A minibinder for the acetylase RimI

The target was the ribosomal protein S18 acetylase RimI from Marinilabiliaceae.

Target sequence: MNHAIILNSSPELFNQFWSIMVESFPESERKLREDYAIQLKTKLFAIKLFHDESDDLKGFIGWWQLKKHRFVEHFAVSSKFRNQGLGNIIFREFLNENTHPVVLEVEPPIEEMAIRRIGFYERLGFLLHPYSYFQPPYHKEHSPLALQLMTNSPALSEEGFNELKHEVYQTVYGIVS

Starting binder sequence: MFEMLKKVDYKDREAVKEAYRIVADMKKEAEESGSLDGEDKEEAIEIFEEMLDYLDENNPFPI

In silico complex, binder last:
């Protein structure tokens, strides 16, 4: 299910979406608003919106279709709807819609916030891969960020991991190598 | 203690990270305490785990 067309053609809906994006992700972890509007037109990019009964936007998942994986770039729940377990509900629904496994980025499990976040994904069936990964910067003046990848698929060999990493760099971050 | 968590600025990533550090440190101190007996120790650990759960539910930052 992909809401990119509706999101790109409705300024009010885009404003609601962007408000959640800004409250959830620092500037270093997202594109500029106008660049994201262009990204919505990209064939391999998709976004799923989640509404309540009153048509308020609860949250969203923005993701990229890879050969065998769905790469989740952004997943957020509106501050208006927190403390209701919606993150787990929304992400489980996303997982069940498609048989392709998901890959996502997390901070390494050094600080408690990251450890708790990894635990959330582990309870959803994800594995934390031990191999080196750096998130390319969203803005040229910034440095790559040391992160790790998680997938809800069987453990990858280092070769399989490197193939997935290359695909992410190419498709999501536009890096040719 | 929960009242202090309600006052955390959840728009400030570093403030949220610090709140996690503080509660996690308190939990670790309770786990390592030689002066708390088993029942009191378990109760303290449970309170701090509930505080971490509160942070999880209010943390907007996915990574």
């Amino acid at each position: 299910m992909n809401h990119a067309i509706i999101l790109n053609s409705s300024p009010e809906l885009f404003n609601q979406f962007w408000s959640i994006m800004v409250e959830s992700f620092p500037e270093s972890e997202r594109k500029l608003r106008e660049d994201y509007a262009i990204q919505l037109k990209t064939k391999l990019f998709a976004i799923k919106l989640f509404h309540d009964e009153s048509d308020d936007l609860k949250g969203f998942i923005g993701w990229w279709q890879l050969k065998k994986h769905r790469f989740v770039e952004h997943f957020a729940v509106s501050s208006k709807f927190r403390n209701q377990g919606l993150g787990n509900i929304i992400f489980r629904e996303f997982l069940n819609e498609n048989t392709h496994p998901v890959v996502l980025e997390v901070e390494p499990p050094i600080e408690e916030m990251a450890i708790r976040r990894i635990g959330f994904y582990e309870r959803l069936g994800f594995l934390l891969h031990p191999y080196s990964y750096f998130q390319p910067p969203y803005h040229k003046e910034h440095s790559p960020l040391a992160l790790q990848l998680m997938t809800n698929s069987p453990a990858l060999s280092e070769e399989g991991f490197n193939e997935l990493k290359h695909e992410v760099y190419q498709t999501v971050y536009g890096i040719v190598s | 203690m929960f009242e202090m968590l309600k006052k955390v600025d959840y728009k400030d990533r570093e403030a949220v990270k610090e709140a996690y550090r503080i509660v996690a440190d308190m939990k670790k101190e309770a786990e390592e305490s030689g002066s708390l007996d088993g029942e009191d120790k378990e109760e303290a650990i449970e309170i701090f785990e509930e505080m971490l759960d509160y942070l999880d539910e209010n943390n907007p930052f996915p990574i």

However plausible, the structures and binding effects described here were computed, not measured.

The first variant, p.Lys17Arg + p.Ala24Ser, was predicted to be tolerated. In binder helix 2, Arg17 kept lysine's salt bridge to target Glu107 and added one to Glu111, while Ser24 gained a hydrogen bond to target Glu112. These contacts brought no evident benefit, and the starting design remained the parent sequence.

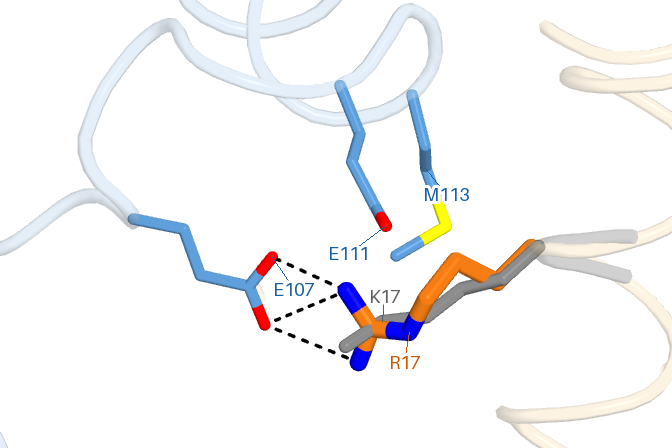
Substitution p.Lys17Arg near target Glu107, Glu111 and Met113, with the old side chain gray, the new one orange and target residues blue. Here and below, any dashes link polar atoms that lie close in one sampled model; some don't hold up in repeat predictions, and the text doesn't count them.

Variant p.Arg21Lys + p.Asp56Glu was predicted to be severely damaging and was discarded. Binder Arg21 had paired with target Glu111, and Asp56, in helix 3, with target Arg116. Both charges were conserved, suggesting that side-chain geometry mattered, but the complex could not be modelled reliably.

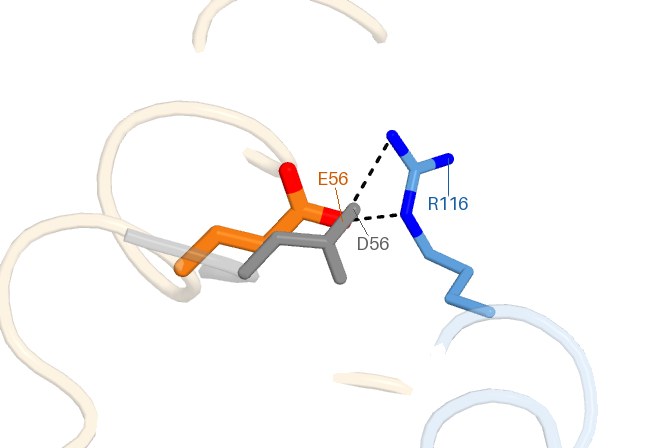
Substitution p.Asp56Glu beside target Arg116.

Combining p.Lys17His + p.Tyr20Met + p.Asn58Asp gave a much poorer predicted binder. It removed the charge facing target Glu107, the ring lying against target Glu112, Met113 and Arg116, and the amide bonded to target Asn83. Its placement was uncertain, and the parent sequence stood.

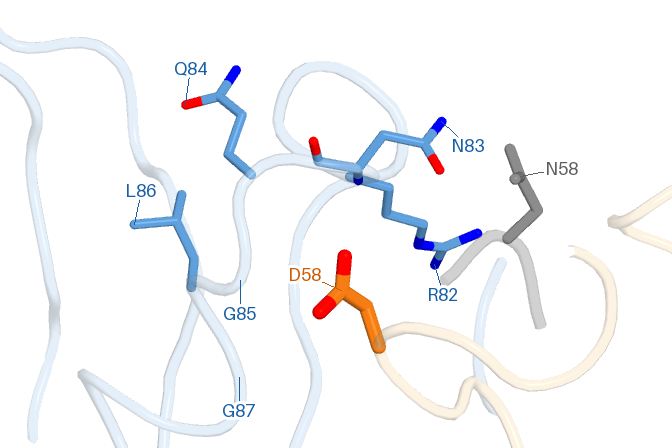
Substitution p.Asn58Asp, overlaid on the parent pose, near target residues Arg82 to Gly87.

Variant p.Lys17Arg + p.Phe61Asn was predicted to be advantageous and became the parent sequence. Binder Arg17 preserved the contacts with target Glu107 and Met113. In the binder's terminal loop, Phe61 had rested on target Ser24 and Pro26; the smaller, polar Asn61 met Phe25 instead, keeping a backbone hydrogen bond with target Arg117. Binder Val16 and Tyr54 reached target Met113 and Asn83, respectively, while binder Pro62 left Phe25. The interface may have settled more favorably, though neither substitution was tested alone.

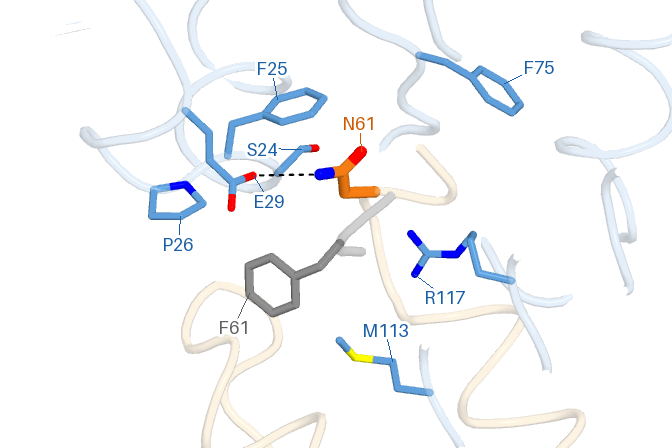
Substitution p.Phe61Asn with target Ser24, Phe25, Pro26 and Arg117.

A large predicted loss followed p.Arg13Gly + p.Glu57Thr, which was not kept. In helix 2, glycine gave up arginine's salt bridge to target Glu29, packing on Pro26 and hydrogen bond to the Ser24 backbone, plausibly removing an anchor. In helix 3, Thr57 still bonded to target Asn83 but lacked glutamate's bonds to the Asn83 and Gly85 backbone.

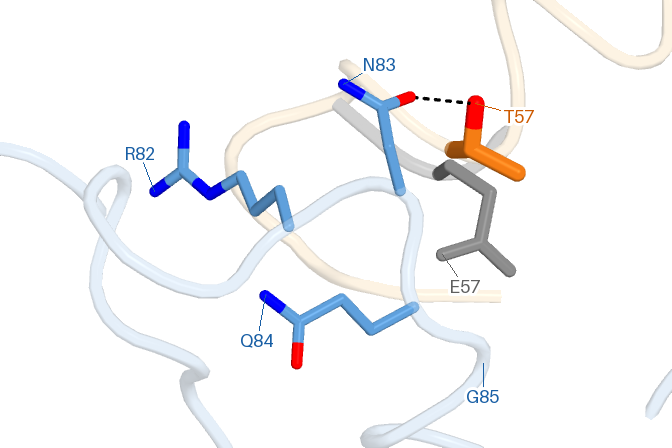
Substitution p.Glu57Thr beside target residues Arg82 to Gly85.

Variant p.Lys27Arg + p.Glu57Gln + p.Ile63Val was expected to be a stronger binder and became the new parent sequence. Lys27 in helix 2 had lacked a steady partner, whereas arginine formed a salt bridge with target Glu112, despite the nearby positive charge of target Arg116. Binder Gln57 stayed against target Asn83 without the backbone bonds, which therefore seemed dispensable. The binder's terminal residue moved from target Glu105 to Arg116 and Arg117, whose long side chains offer nonpolar surface. Any of these changes could have contributed.

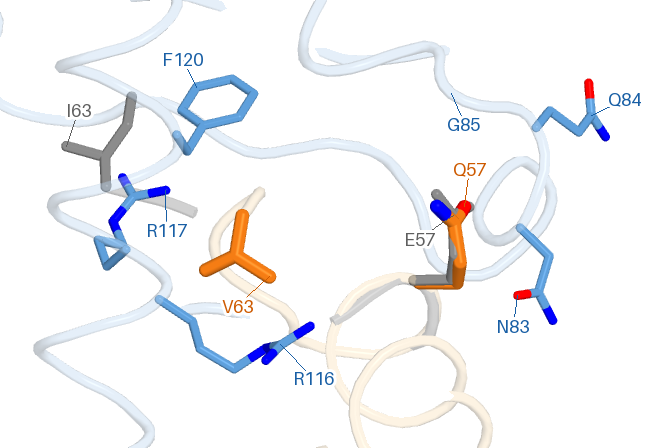
Substitutions p.Ile63Val + p.Glu57Gln near target Asn83, Arg116 and Arg117, with the old binder overlaid on the new pose.

With p.Arg17Ala + p.Asp53Ser + p.Asn59Asp, the binder was expected to be much weaker, and the parent sequence was retained. Binder Arg17 and Asp53 had formed salt bridges with target Glu107 and Arg116, while Asn59 had only grazed the surface. Losing those bridges was a likely cause, although no dependable structure emerged.

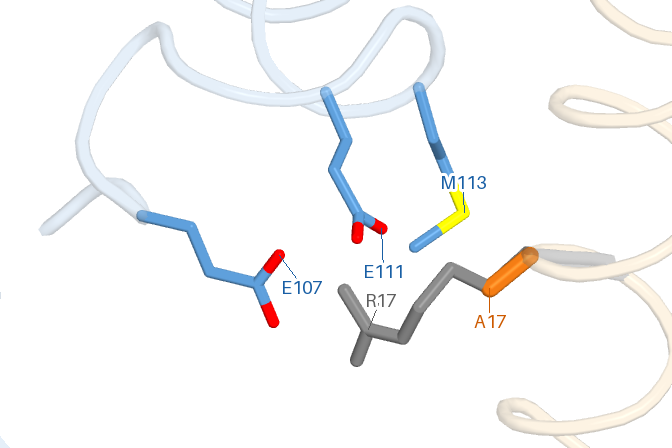
Substitution p.Arg17Ala, overlaid on the parent pose, near target Glu107, Glu111 and Met113.

Variant p.Met1Leu + p.Phe2Arg was predicted to be neutral and was not adopted. Neither position, at the binder's amino terminus, made steady contact with the target before or after.

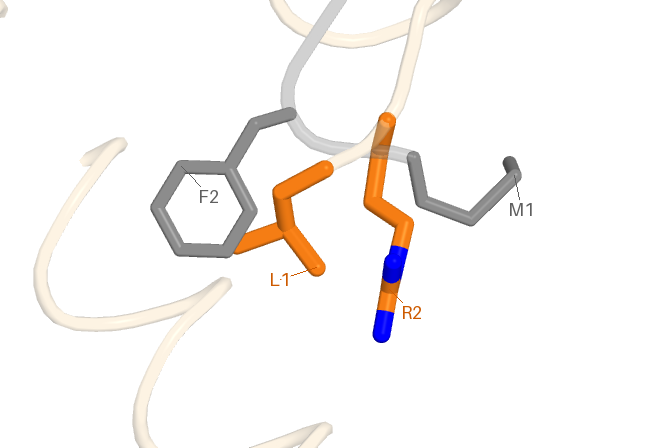
Substitutions p.Met1Leu + p.Phe2Arg, with no target residue close enough to draw.

Variant p.Arg17Pro + p.Leu52Tyr + p.Asn58Tyr brought a large predicted loss and was set aside. Binder Pro17 still touched target Met113, but the bridge to Glu107 disappeared, as did that between binder Arg13 and target Glu29. Proline may also have strained helix 2. In helix 3, Tyr52 kept leucine's partners and Tyr58 remained peripheral.

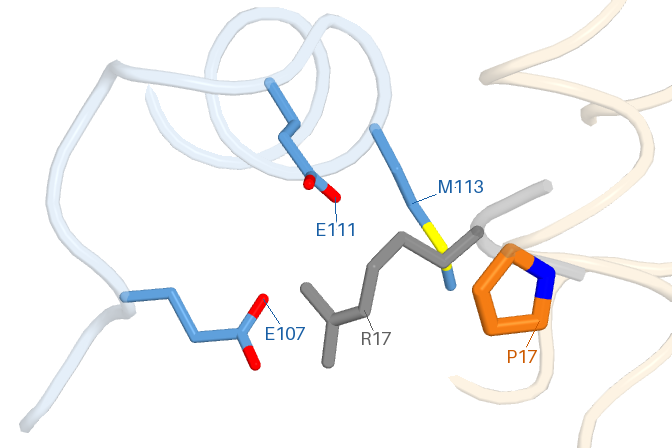
Substitution p.Arg17Pro with target Glu107, Glu111 and Met113.

The combination p.Arg13Tyr + p.Glu49Leu + p.Pro62Leu was predicted to be strongly damaging and was dropped. Binder Tyr13 retained packing on target Pro26 and Met113 but lost arginine's polar bonds, and binder Leu49 could not form glutamate's bridge to target Arg116. Binder Arg17 also lost target Glu107. In the terminal loop, residue 62 left target Gly87 and Phe120, and new backbone bonds to target Phe75 and Val77 apparently failed to compensate.

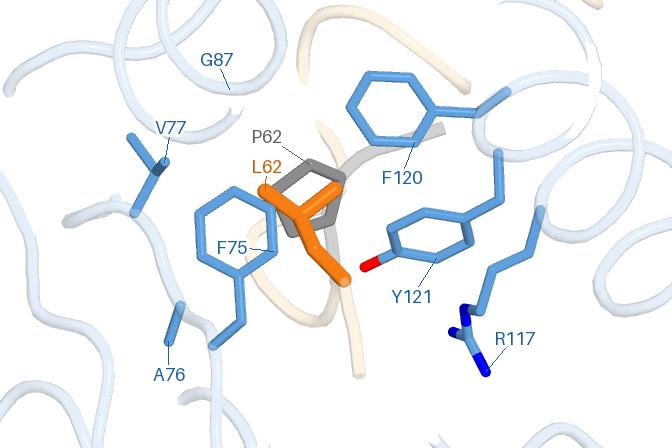
Substitution p.Pro62Leu among target Phe75, Val77, Arg117, Phe120 and Tyr121.

Predicted binding changed little with p.Lys11Thr + p.Ile45Val, so the parent sequence stayed. Thr11, in a binder loop, lay against target Glu23 as lysine had, and position 45 in helix 3 had no lasting target contact in either form.

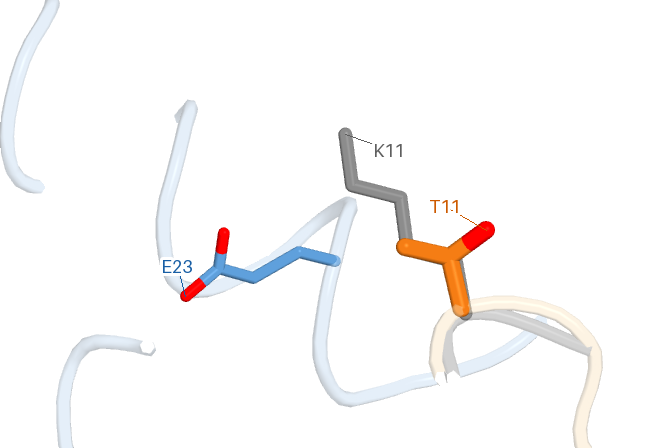
Substitution p.Lys11Thr beside target Glu23.

Variant p.Tyr20Ala + p.Asp56Lys was a far poorer predicted binder and was rejected. Alanine removed the ring covering target Glu112, Met113 and Arg116, while lysine put a positive charge where aspartate had paired with that arginine. Lost packing and repulsion were reasonable explanations, though the new contacts could not be established.

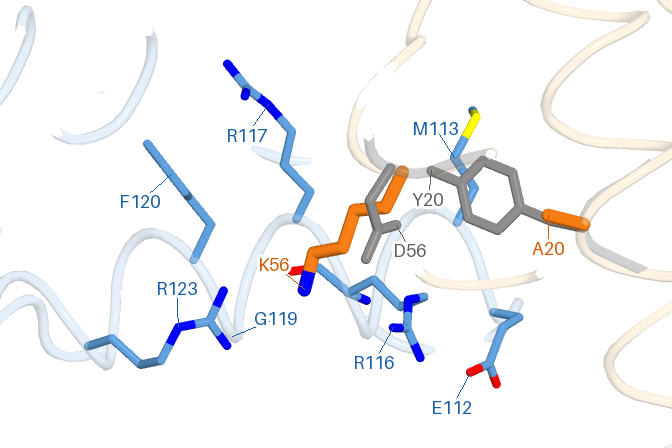
Substitutions p.Tyr20Ala + p.Asp56Lys, overlaid on the parent pose, near target Glu112, Met113 and Arg116.

Variant p.Asp40Glu + p.Ile45Val was predicted to be tolerated but was not carried forward. Both were conservative changes in binder helix 3, where neither the old nor the new residues engaged the target steadily.

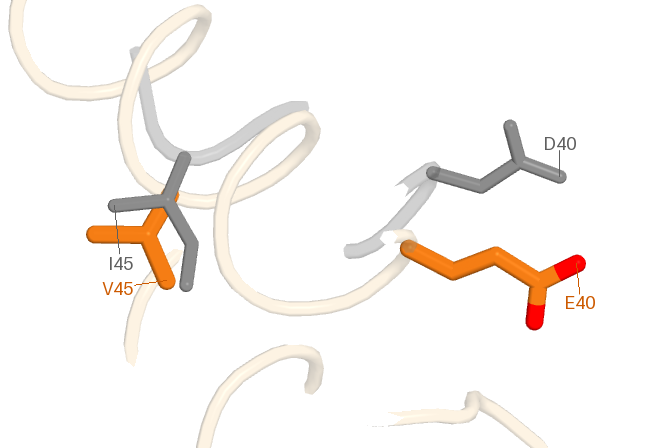
Substitutions p.Asp40Glu + p.Ile45Val, with no target residue within drawing range.

For p.Arg13Asn + p.Arg17Tyr + p.Pro60Trp, the predicted loss was large, leaving the parent sequence in place. The arginines paired with target Glu29 and Glu107 were both gone, and a bulky ring replaced the loop proline that had touched target Ser24 and Arg82. Lost charge or crowding could have been responsible, but no trustworthy arrangement was found.

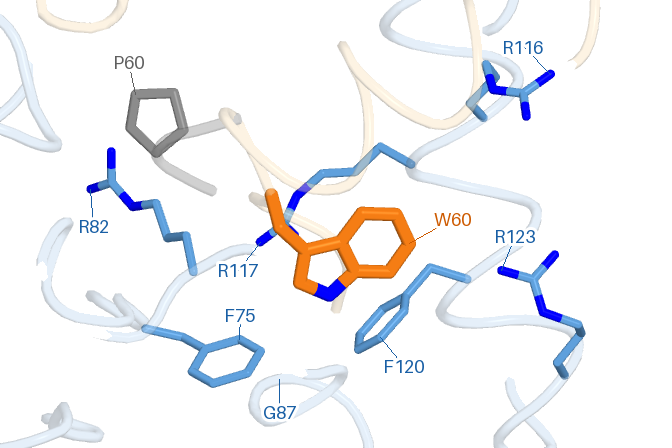
Substitution p.Pro60Trp, overlaid on the parent pose, near target Phe75, Arg82 and Arg117.

Variant p.Arg17His + p.Arg27Asn was expected to be a much weaker binder and was not retained. Binder His17 offered target Glu107 a hydrogen bond in place of a salt bridge, and the shorter, neutral Asn27 lost target Glu112. This suggested that polarity alone served these acidic residues less well than positive charge.

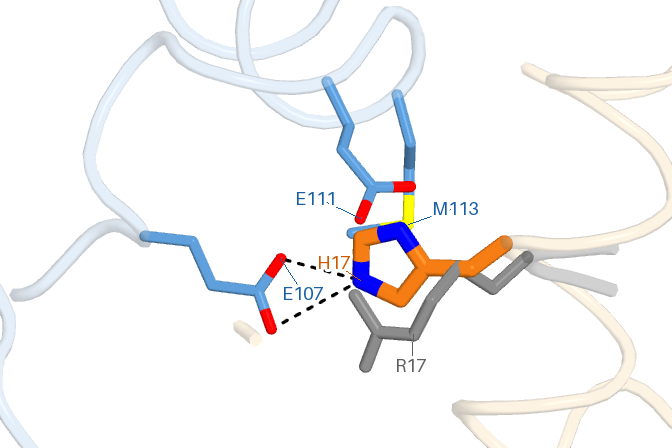
Substitution p.Arg17His with target Glu107, Glu111 and Met113.

Variant p.Arg13Glu + p.Arg17Phe + p.Asn58Ser was predicted to be highly damaging and was discarded. It reversed the charge facing target Glu29 and removed the one facing Glu107, probably mattering more than the change at the binder's marginal Asn58. The resulting complex was too uncertain to confirm this.

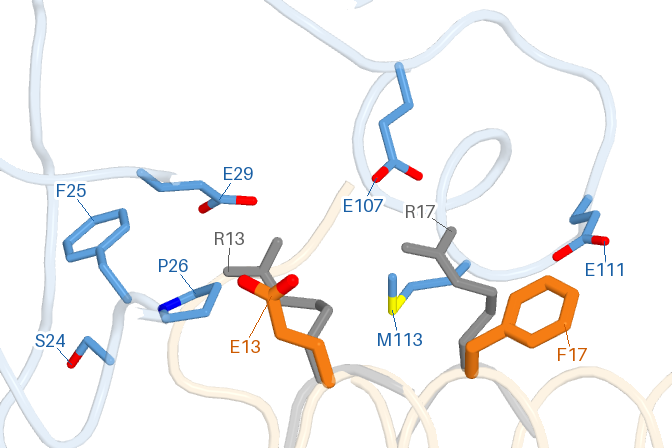
Substitutions p.Arg17Phe + p.Arg13Glu, overlaid on the parent pose, near target Pro26, Glu29, Glu107 and Met113.

The best design overall carried p.Lys17Arg + p.Lys27Arg + p.Glu57Gln + p.Phe61Asn + p.Ile63Val. It was a far better predicted binder than the starting design, with a confidently modelled interface.

Final binder sequence: MFEMLKKVDYKDREAVREAYRIVADMRKEAEESGSLDGEDKEEAIEIFEEMLDYLDQNNPNPV

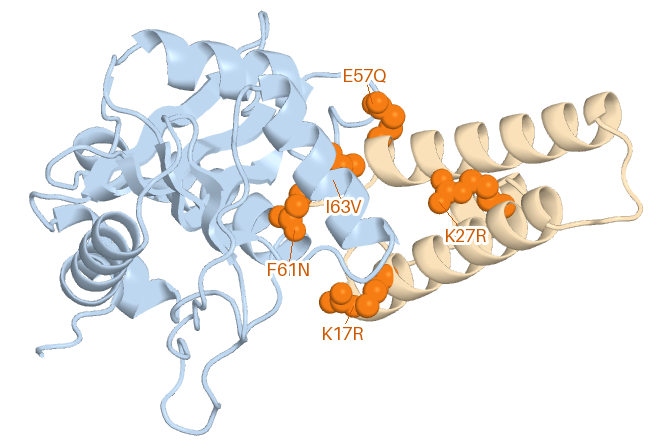
The final complex, with the target pale blue, the binder pale orange and side chains differing from the start as orange spheres.

The predictions favored a binder that matched the target's charges on two helices. On helix 2, Arg13, Arg17 and Arg27 met target Glu29, Glu107 and Glu112, with aromatic Tyr20 packed against the neighboring target helix. On helix 3, acidic Glu49, Asp53 and Asp56 joined Leu52 around target Arg116. The favored terminal loop had compact side chains, with Pro62 against target Phe75, Gly87 and Phe120, and Asn61 and Val63 against target Arg117. Binder positions 1, 2, 11, 40 and 45 accepted the changes tried.

Because substitutions always came in groups, individual roles remained inferences. Within that limit, the predictions argued against removing positive charge at binder positions 13 and 17, replacing the ring at 20, or altering the acidic side chains around target Arg116.